# Engineering a nanobody against a FixH family protein

The target is a FixH family protein from Niallia, possibly a single domain of it.

Target sequence: MEVVIETPETIKVNEEVVIKVLVTQGDEKVEDADKVEFEINKSGEETSEKIIGRHKGDGIYFITKTFQDVGEYSVIAHVTARDMYNMPKKEFTVVPAE

Starting nanobody sequence: QVQLVESGGGLVQAGGSLRLSCAASGRTDGIYLMGWFRQAPGKERDIVAAILVDGGITYYADSVKGRFTISRDNAKNTVYLQMNSLKPEDTAVYYCNARRSDYETGIAYLSWGQGTQVTVSS

Predicted starting complex, target first:
Amino acid sequence: MEVVIETPETIKVNEEVVIKVLVTQGDEKVEDADKVEFEINKSGEETSEKIIGRHKGDGIYFITKTFQDVGEYSVIAHVTARDMYNMPKKEFTVVPAE
Amino acid sequence: QVQLVESGGGLVQAGGSLRLSCAASGRTDGIYLMGWFRQAPGKERDIVAAILVDGGITYYADSVKGRFTISRDNAKNTVYLQMNSLKPEDTAVYYCNARRSDYETGIAYLSWGQGTQVTVSS
Repeated sequence: MEVVIETPETIKVNEEVVIKVLVTQGDEKVEDADKVEFEINKSGEETSEKIIGRHKGDGIYFITKTFQDVGEYSVIAHVTARDMYNMPKKEFTVVPAE
Repeated sequence: QVQLVESGGGLVQAGGSLRLSCAASGRTDGIYLMGWFRQAPGKERDIVAAILVDGGITYYADSVKGRFTISRDNAKNTVYLQMNSLKPEDTAVYYCNARRSDYETGIAYLSWGQGTQVTVSS
């Protein structure tokens, strides 16, 4: 089961962004994941925010979020489907609005 | 306040095996995920393996599949990483991680061990 995170590498503070994953198994788009949960951590912090993702169709699950603080972040997509679990991670930067 | 105590690291020749242990203590209620991460010099800290507390479903990075096995003790809050067929590329500091959720706030708390060195010589 493959899980690919899609997010910009750079995000501006106070702008709403969409963070999504594509969930596939071979050529099949997995539309029936048991759980898709996005965990967002700011570098250096001991806490994370967990947000349940929604299925948009075609195996795409997403959240929307507005970041209020600049810094280095990561997102982990916790995906449980078909008795399988995947947790890919992607890093990104939140920068000041100009 | 979760405390993580790691053990089992060391120096081993390529092809050898090591078993890492990580015991969690303190506020262990609400732990939903435990796992191992590693950081080689000049590289980022990367996931190695994880186990969900509910259901025991495991995750492995592609680079360790078939060689490493994560397991959790039935007494709870202790996880192991059995590392077989070790390669020089596995040389890193290995960190235990526990993720605890607060059901009322939706906030996850990340706890890290101090790390244990694994060195694989050729």

Every complex described here is a computed model, and every binding outcome is a prediction drawn from such models, not a measurement. Residues are numbered sequentially along each chain, not by an antibody scheme.

## The CDR2 loop

Round 1 makes the substitution L52->F in the binder's CDR2. The starting design, which serves as the first baseline, has no reliable placement on the target, so L52 has no assignable partners. Predicted affinity is diminished relative to the baseline. The variant cannot be placed reliably either, leaving no contacts to explain the decline, and leucine stays.

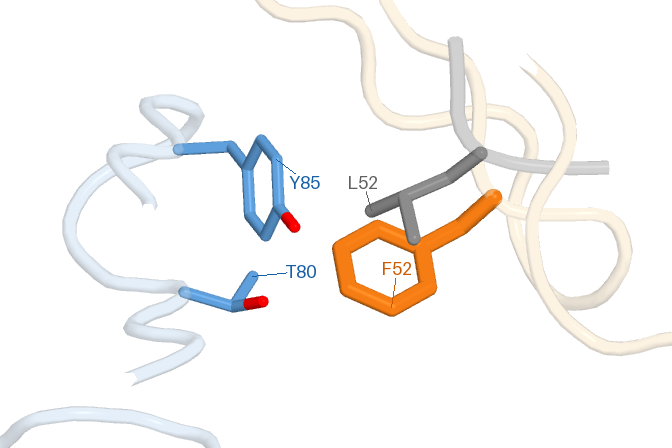
L52->F near target T80 and Y85, with the old side chain in gray, the new one in orange and target residues in blue. Dashes in these pictures mark polar contacts in a single prediction; the text counts only contacts that most of the models share.

Round 2 enlarges another CDR2 side chain with A50->L, again with no known contacts for the original residue. With this substitution, modelled binding comes out weaker than for the baseline. The binding mode remains unresolved, so the cause is unclear, and alanine is kept.

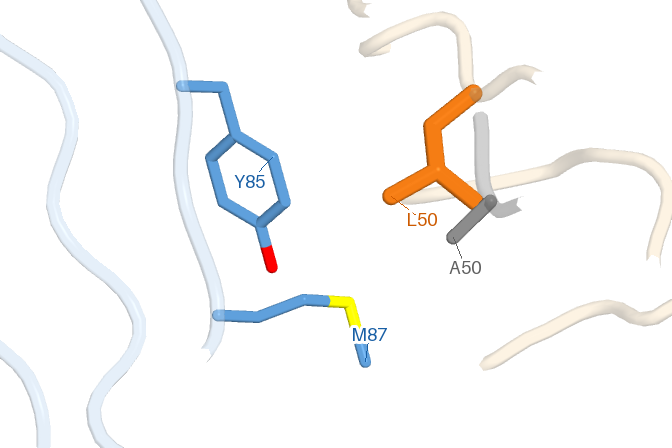
A50->L shown with target Y85 and M87.

Round 3 tries I57->L, exchanging a CDR2 isoleucine of undetermined contacts for its isomer. In the prediction, the variant outperforms the baseline by a wide margin. The nanobody now adopts a defined position, with L57 resting against target D83, M84 and Y85. The two side chains are equal in size and similarly hydrophobic, so shape is the likely cause: moving the branch one carbon away from the backbone may fit this surface better. L57 is carried into the new baseline.

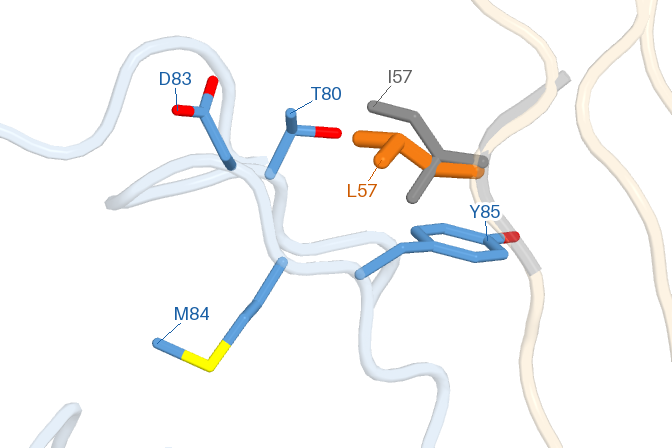
I57->L beside target T80, D83, M84 and Y85.

Round 4 applies L52->G to the CDR2 leucine that now lies against target Y85. The computed outcome is strongly negative for binding, and the complex loses its defined arrangement. Glycine offers no side chain to cover the tyrosine ring and also loosens the backbone, either of which could be responsible. Since phenylalanine also fares poorly, albeit in the starting design, leucine may be about the size this site accepts. It is retained.

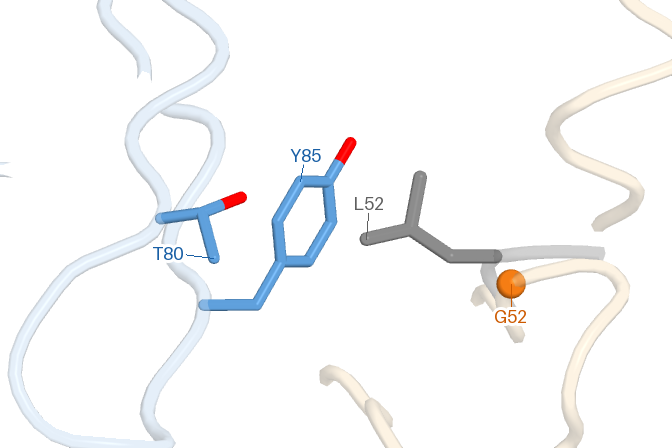
L52->G with target T80 and Y85.

## CDR1 and CDR3 around target E39

Round 5 introduces Y32->L in CDR1, where the binder's tyrosine hydrogen-bonds to target E39 and leans on target K50. The substitution greatly weakens predicted affinity, and no dependable pose remains. Leucine lacks both the hydroxyl and the flat ring, a shape well suited to lying along a lysine's hydrocarbon stem. This round alone cannot separate the two losses, and the baseline stands.

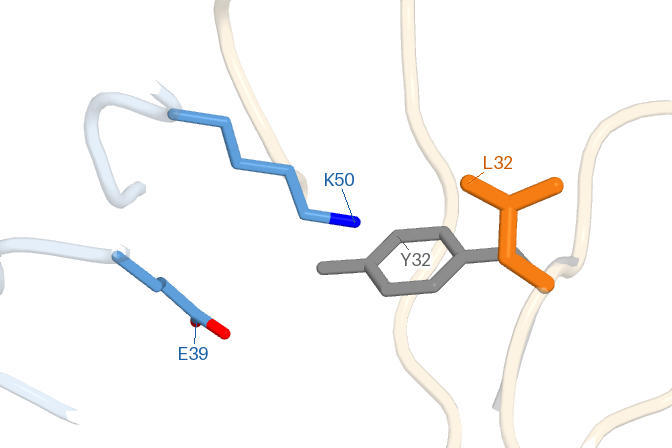
Y32->L next to target E39 and K50.

Round 6 makes R99->A in CDR3, shortening an arginine that presses against target E39 and forms a salt bridge with it. Expected affinity is sharply diminished versus the baseline. The variant has no settled orientation on the target. Alanine can neither reach the glutamate nor balance its charge, which suggests that the ion pair helps anchor the nanobody. R99 is kept.

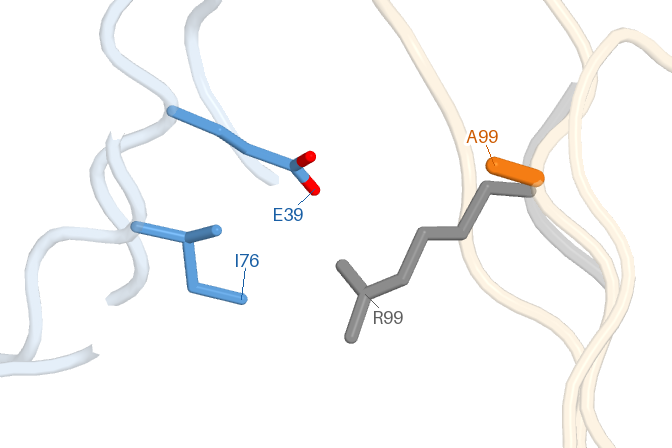
R99->A laid onto the baseline pose, with target E39 and I76.

## CDR2 along target D83 to M87

Round 7 tests L57->P at the CDR2 position that contacts target D83, M84 and Y85. With proline, predicted binding comes out far weaker than for the baseline. P57 still touches the same residues, while binder Y32 loses its hydrogen bond to target E39. The local contacts therefore do not explain the drop, although proline's constrained backbone and shorter reach may impair the fit. Leucine remains.

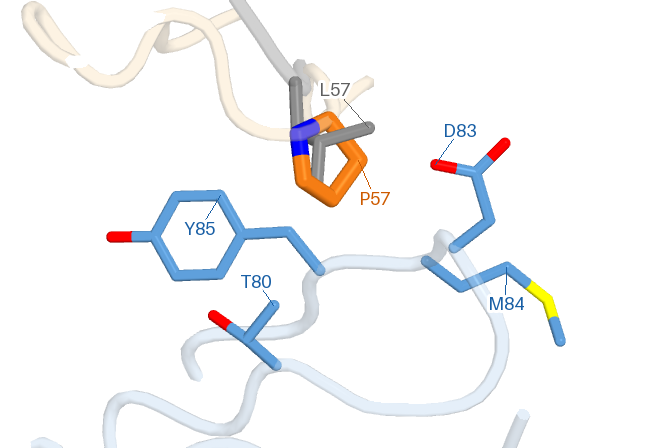
L57->P alongside target T80, D83, M84 and Y85.

Round 8 brings Y59->P, replacing a CDR2 tyrosine that lies across target Y85, N86 and M87. The modelled variant underperforms the baseline severely and cannot be positioned with confidence. Proline removes a broad contact surface and a backbone NH at once, so lost packing and local distortion are both plausible causes. The substitution is dropped.

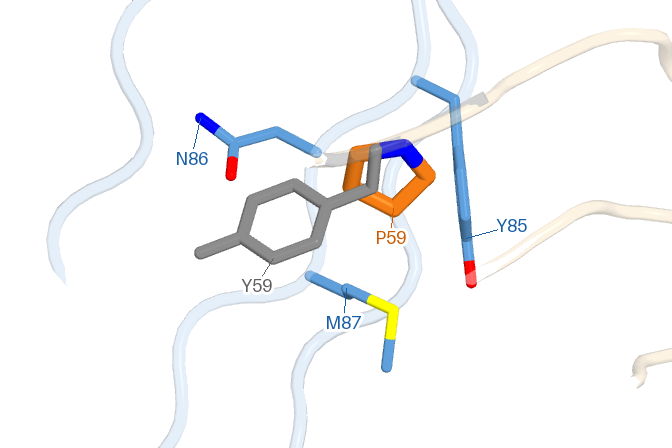
Y59->P superimposed on the baseline pose, with target Y85, N86 and M87.

## CDR3 along target E46 to K50

Round 9 removes a hydroxyl with Y109->F, at a CDR3 residue that rests on target T47. The computed outcome is essentially flat for binding. F109 keeps the contact with T47, implying that the hydroxyl contributes little. The baseline continues with tyrosine.

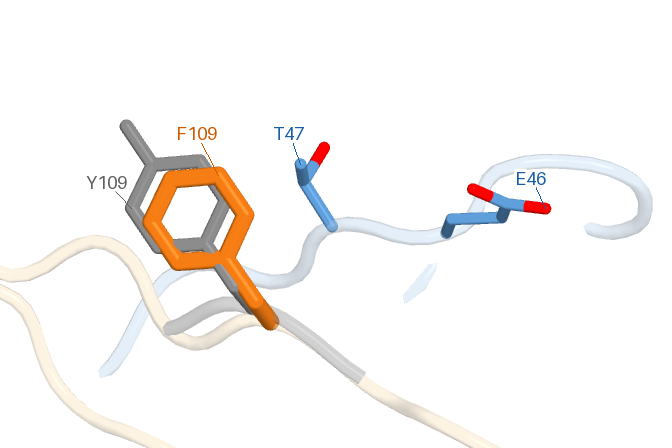
Y109->F near target E46 and T47.

Round 10 makes A108->R in CDR3. The binder's alanine shares a main-chain hydrogen bond with target S48 and sits against target K50. The change is predicted to weaken affinity drastically, and the model no longer settles on a binding mode. A long, positive side chain probably crowds the closely paired backbones and may also repel K50. A108 stays.

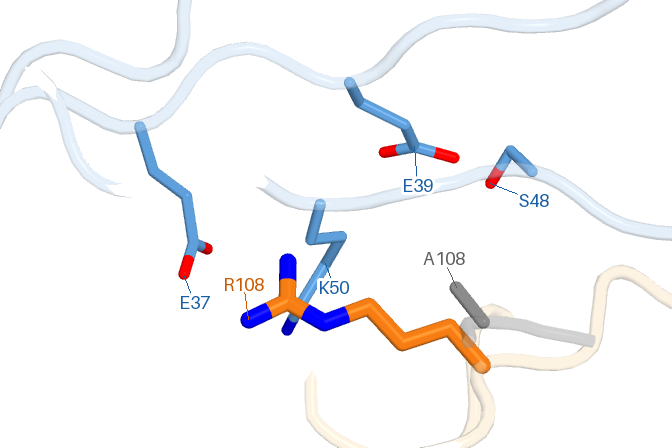
A108->R laid onto the baseline pose, among target E37, E39, S48 and K50.

Round 11 tries Y109->E, trading the CDR3 ring that contacts target T47 for a carboxylate. Predicted affinity is improved over the baseline, and E109 is carried forward. The glutamate itself only grazes target E46, but contacts change elsewhere. Binder Y103 and E104 gain backbone hydrogen bonds to target K50, and binder T105 meets target I52. Meanwhile, hydrogen bonds disappear between binder Y32 and target E39, and between binder S101 and target K50. The benefit thus seems indirect, perhaps arising from CDR3 settling differently along the target strand.

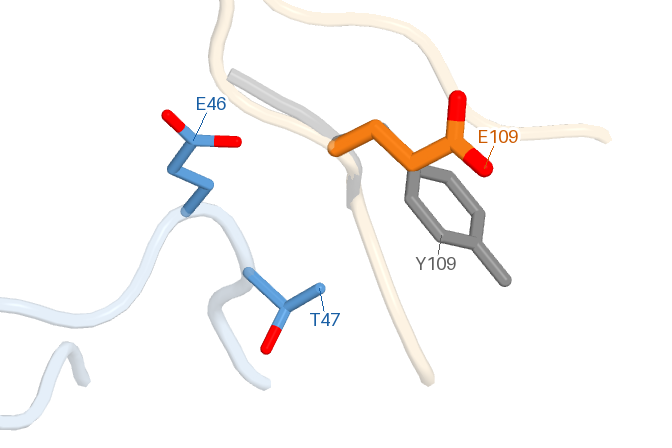
Y109->E beside target E46 and T47.

Round 12 introduces L110->R. This CDR3 leucine pairs its backbone with that of target E46 and lies along target E46, T47 and S48. With arginine, modelled binding comes out much weaker than for the baseline. R110 instead hydrogen-bonds to the backbone of target E45, and the nanobody shifts. Binder R99 loses its packing against target E39, and binder Y103 and E104 lose their backbone bonds to target K50. Although the nearby glutamates might seem to invite a positive charge, leucine's fit apparently keeps the loop aligned, and it is retained.

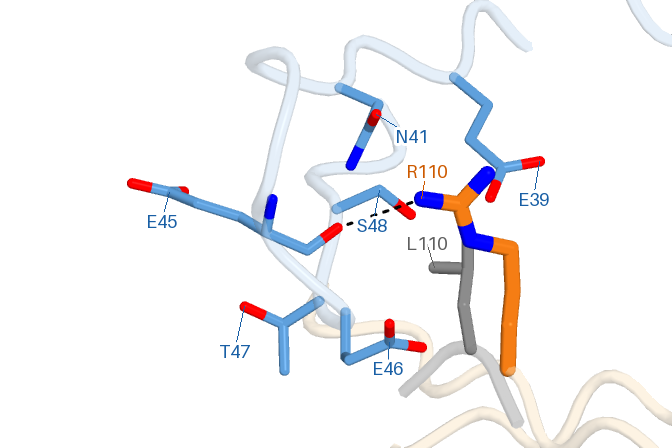
L110->R with target E39, N41 and E45 through S48.

## Contact and flanking positions across the CDRs

Round 13 makes Y32->W in CDR1, where the tyrosine now contacts only target K50. The variant outperforms the baseline in predicted binding, and W32 is adopted. The indole keeps the K50 contact and extends to target E39 and H78. Elsewhere, binder Y103 loses its backbone bond to K50, and binder E104 approaches the similarly charged target E37. Broader aromatic packing presumably outweighs these costs. Taken with the leucine result, this suggests that ring surface matters more at position 32 than a hydroxyl does.

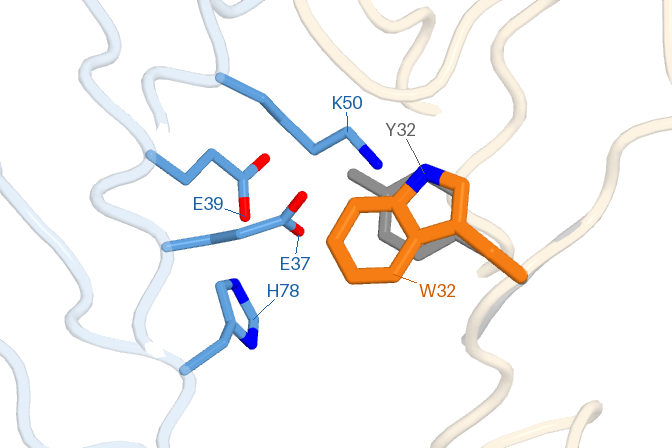
Y32->W among target E37, E39, K50 and H78.

Round 14 applies Y59->M to the CDR2 tyrosine spanning target Y85, N86 and M87. The computed outcome is heavily negative for binding, with no trustworthy placement of the variant. Methionine is hydrophobic and lacks proline's backbone restrictions, yet it too fails to replace tyrosine. The simplest reading of both results is that this patch favors a broad, rigid ring. Y59 is kept.

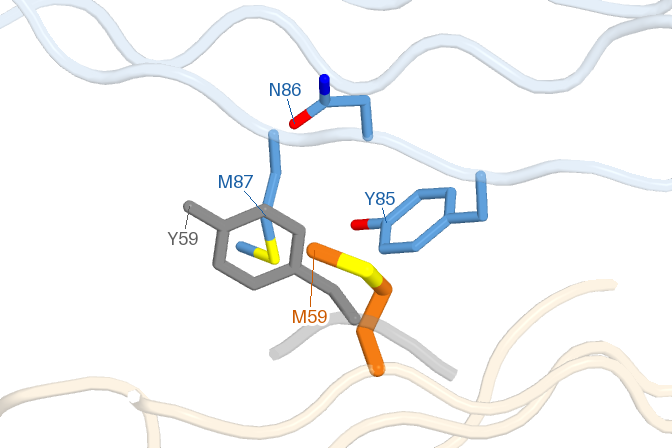
Y59->M next to target Y85, N86 and M87.

Round 15 tests G30->S at a CDR1 glycine that has no persistent contact with the target. The substitution weakens expected affinity. Serine finds no lasting partner either, but in CDR3, E104 loses both its salt bridge to target K35 and its proximity to target E37, while T105 leaves target I52. Glycine may permit a CDR1 conformation that supports the neighbouring loop, though the contacts do not show how. The baseline is unchanged.

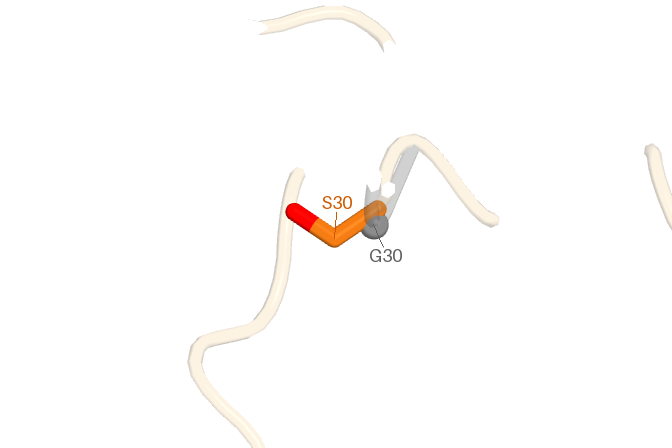
G30->S, with no target residue close enough to be drawn.

Round 16 repeats L52->G, now in a binder carrying W32 and E109, where the CDR2 leucine still touches target Y85. Predicted affinity is greatly diminished versus the baseline, and the pose again becomes uncertain. The gains in the other loops appear unable to compensate for losing this side chain, so leucine stays.

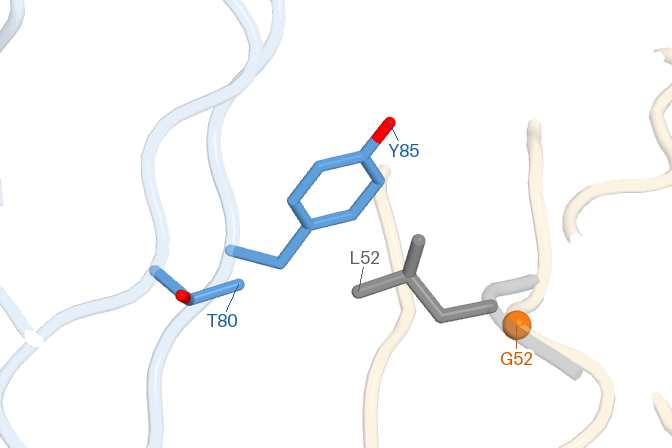
L52->G superimposed on the baseline pose, with target T80 and Y85.

Round 17 makes L110->P at the CDR3 leucine that bonds to the main chain of target E46 and covers E46 through S48. With proline, computed binding comes out far weaker than for the baseline. P110 only brushes target E46 and T47, and the main-chain bond is gone. Binder E104 also parts from target K35 and E37, and binder T105 from target I52. Proline cannot donate a backbone hydrogen bond, but arginine can and also fares badly, so leucine's packing probably matters as well. L110 is retained.

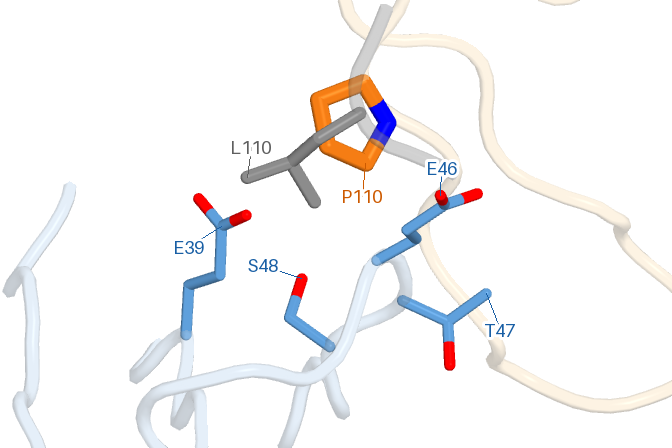
L110->P near target E39, E46, T47 and S48.

## The interface as a whole

The best design combines I57->L, Y109->E and Y32->W. It is predicted to bind far better than the starting nanobody, and its interface is modelled with confidence.

Final nanobody sequence: QVQLVESGGGLVQAGGSLRLSCAASGRTDGIWLMGWFRQAPGKERDIVAAILVDGGLTYYADSVKGRFTISRDNAKNTVYLQMNSLKPEDTAVYYCNARRSDYETGIAELSWGQGTQVTVSS

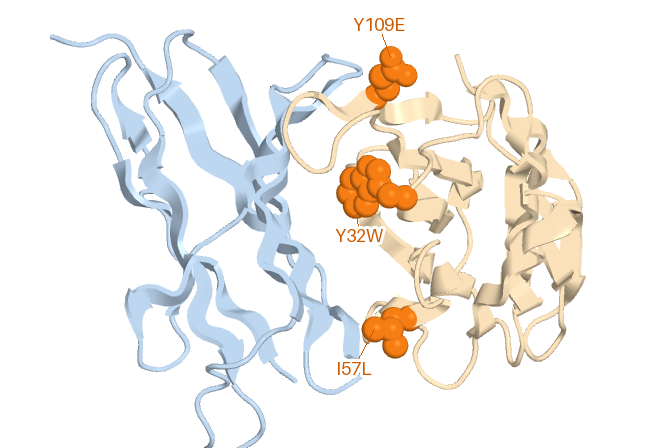
The final complex, with the target in pale blue, the binder in pale orange and the side chains that differ from the start as orange spheres.

On the target surface from D83 to M87, the predictions favor closely fitted hydrophobic side chains: leucine at binder positions 52 and 57, and tyrosine at 59. All converge on target Y85. Binder L33 and framework residue I47 also contact this patch, though neither is tested by substitution. Shape appears to count as much as hydrophobicity, since isoleucine at 57 and methionine at 59 both do far worse.

Around target E39, K50 and H78, the models favor a large aromatic residue at binder position 32, with tryptophan the best of those tried, and arginine at 99 to pair with E39.

Along target E46 to I52, they favor a CDR3 that pairs backbone to backbone, joining binder G106, A108 and L110 to target K50, S48 and E46, respectively. A small side chain at 108 and leucine at 110 suit this arrangement. Glutamate is preferred to tyrosine at 109 despite making little direct contact, and binder E104 and T105 extend the interface to target K35 and I52.

The predictions argue against proline at binder positions 57, 59 and 110, arginine at 108 and 110, and stripping the side chain from 52 or 99. They also favor keeping glycine at 30, which shows that a residue can matter without steadily touching the target.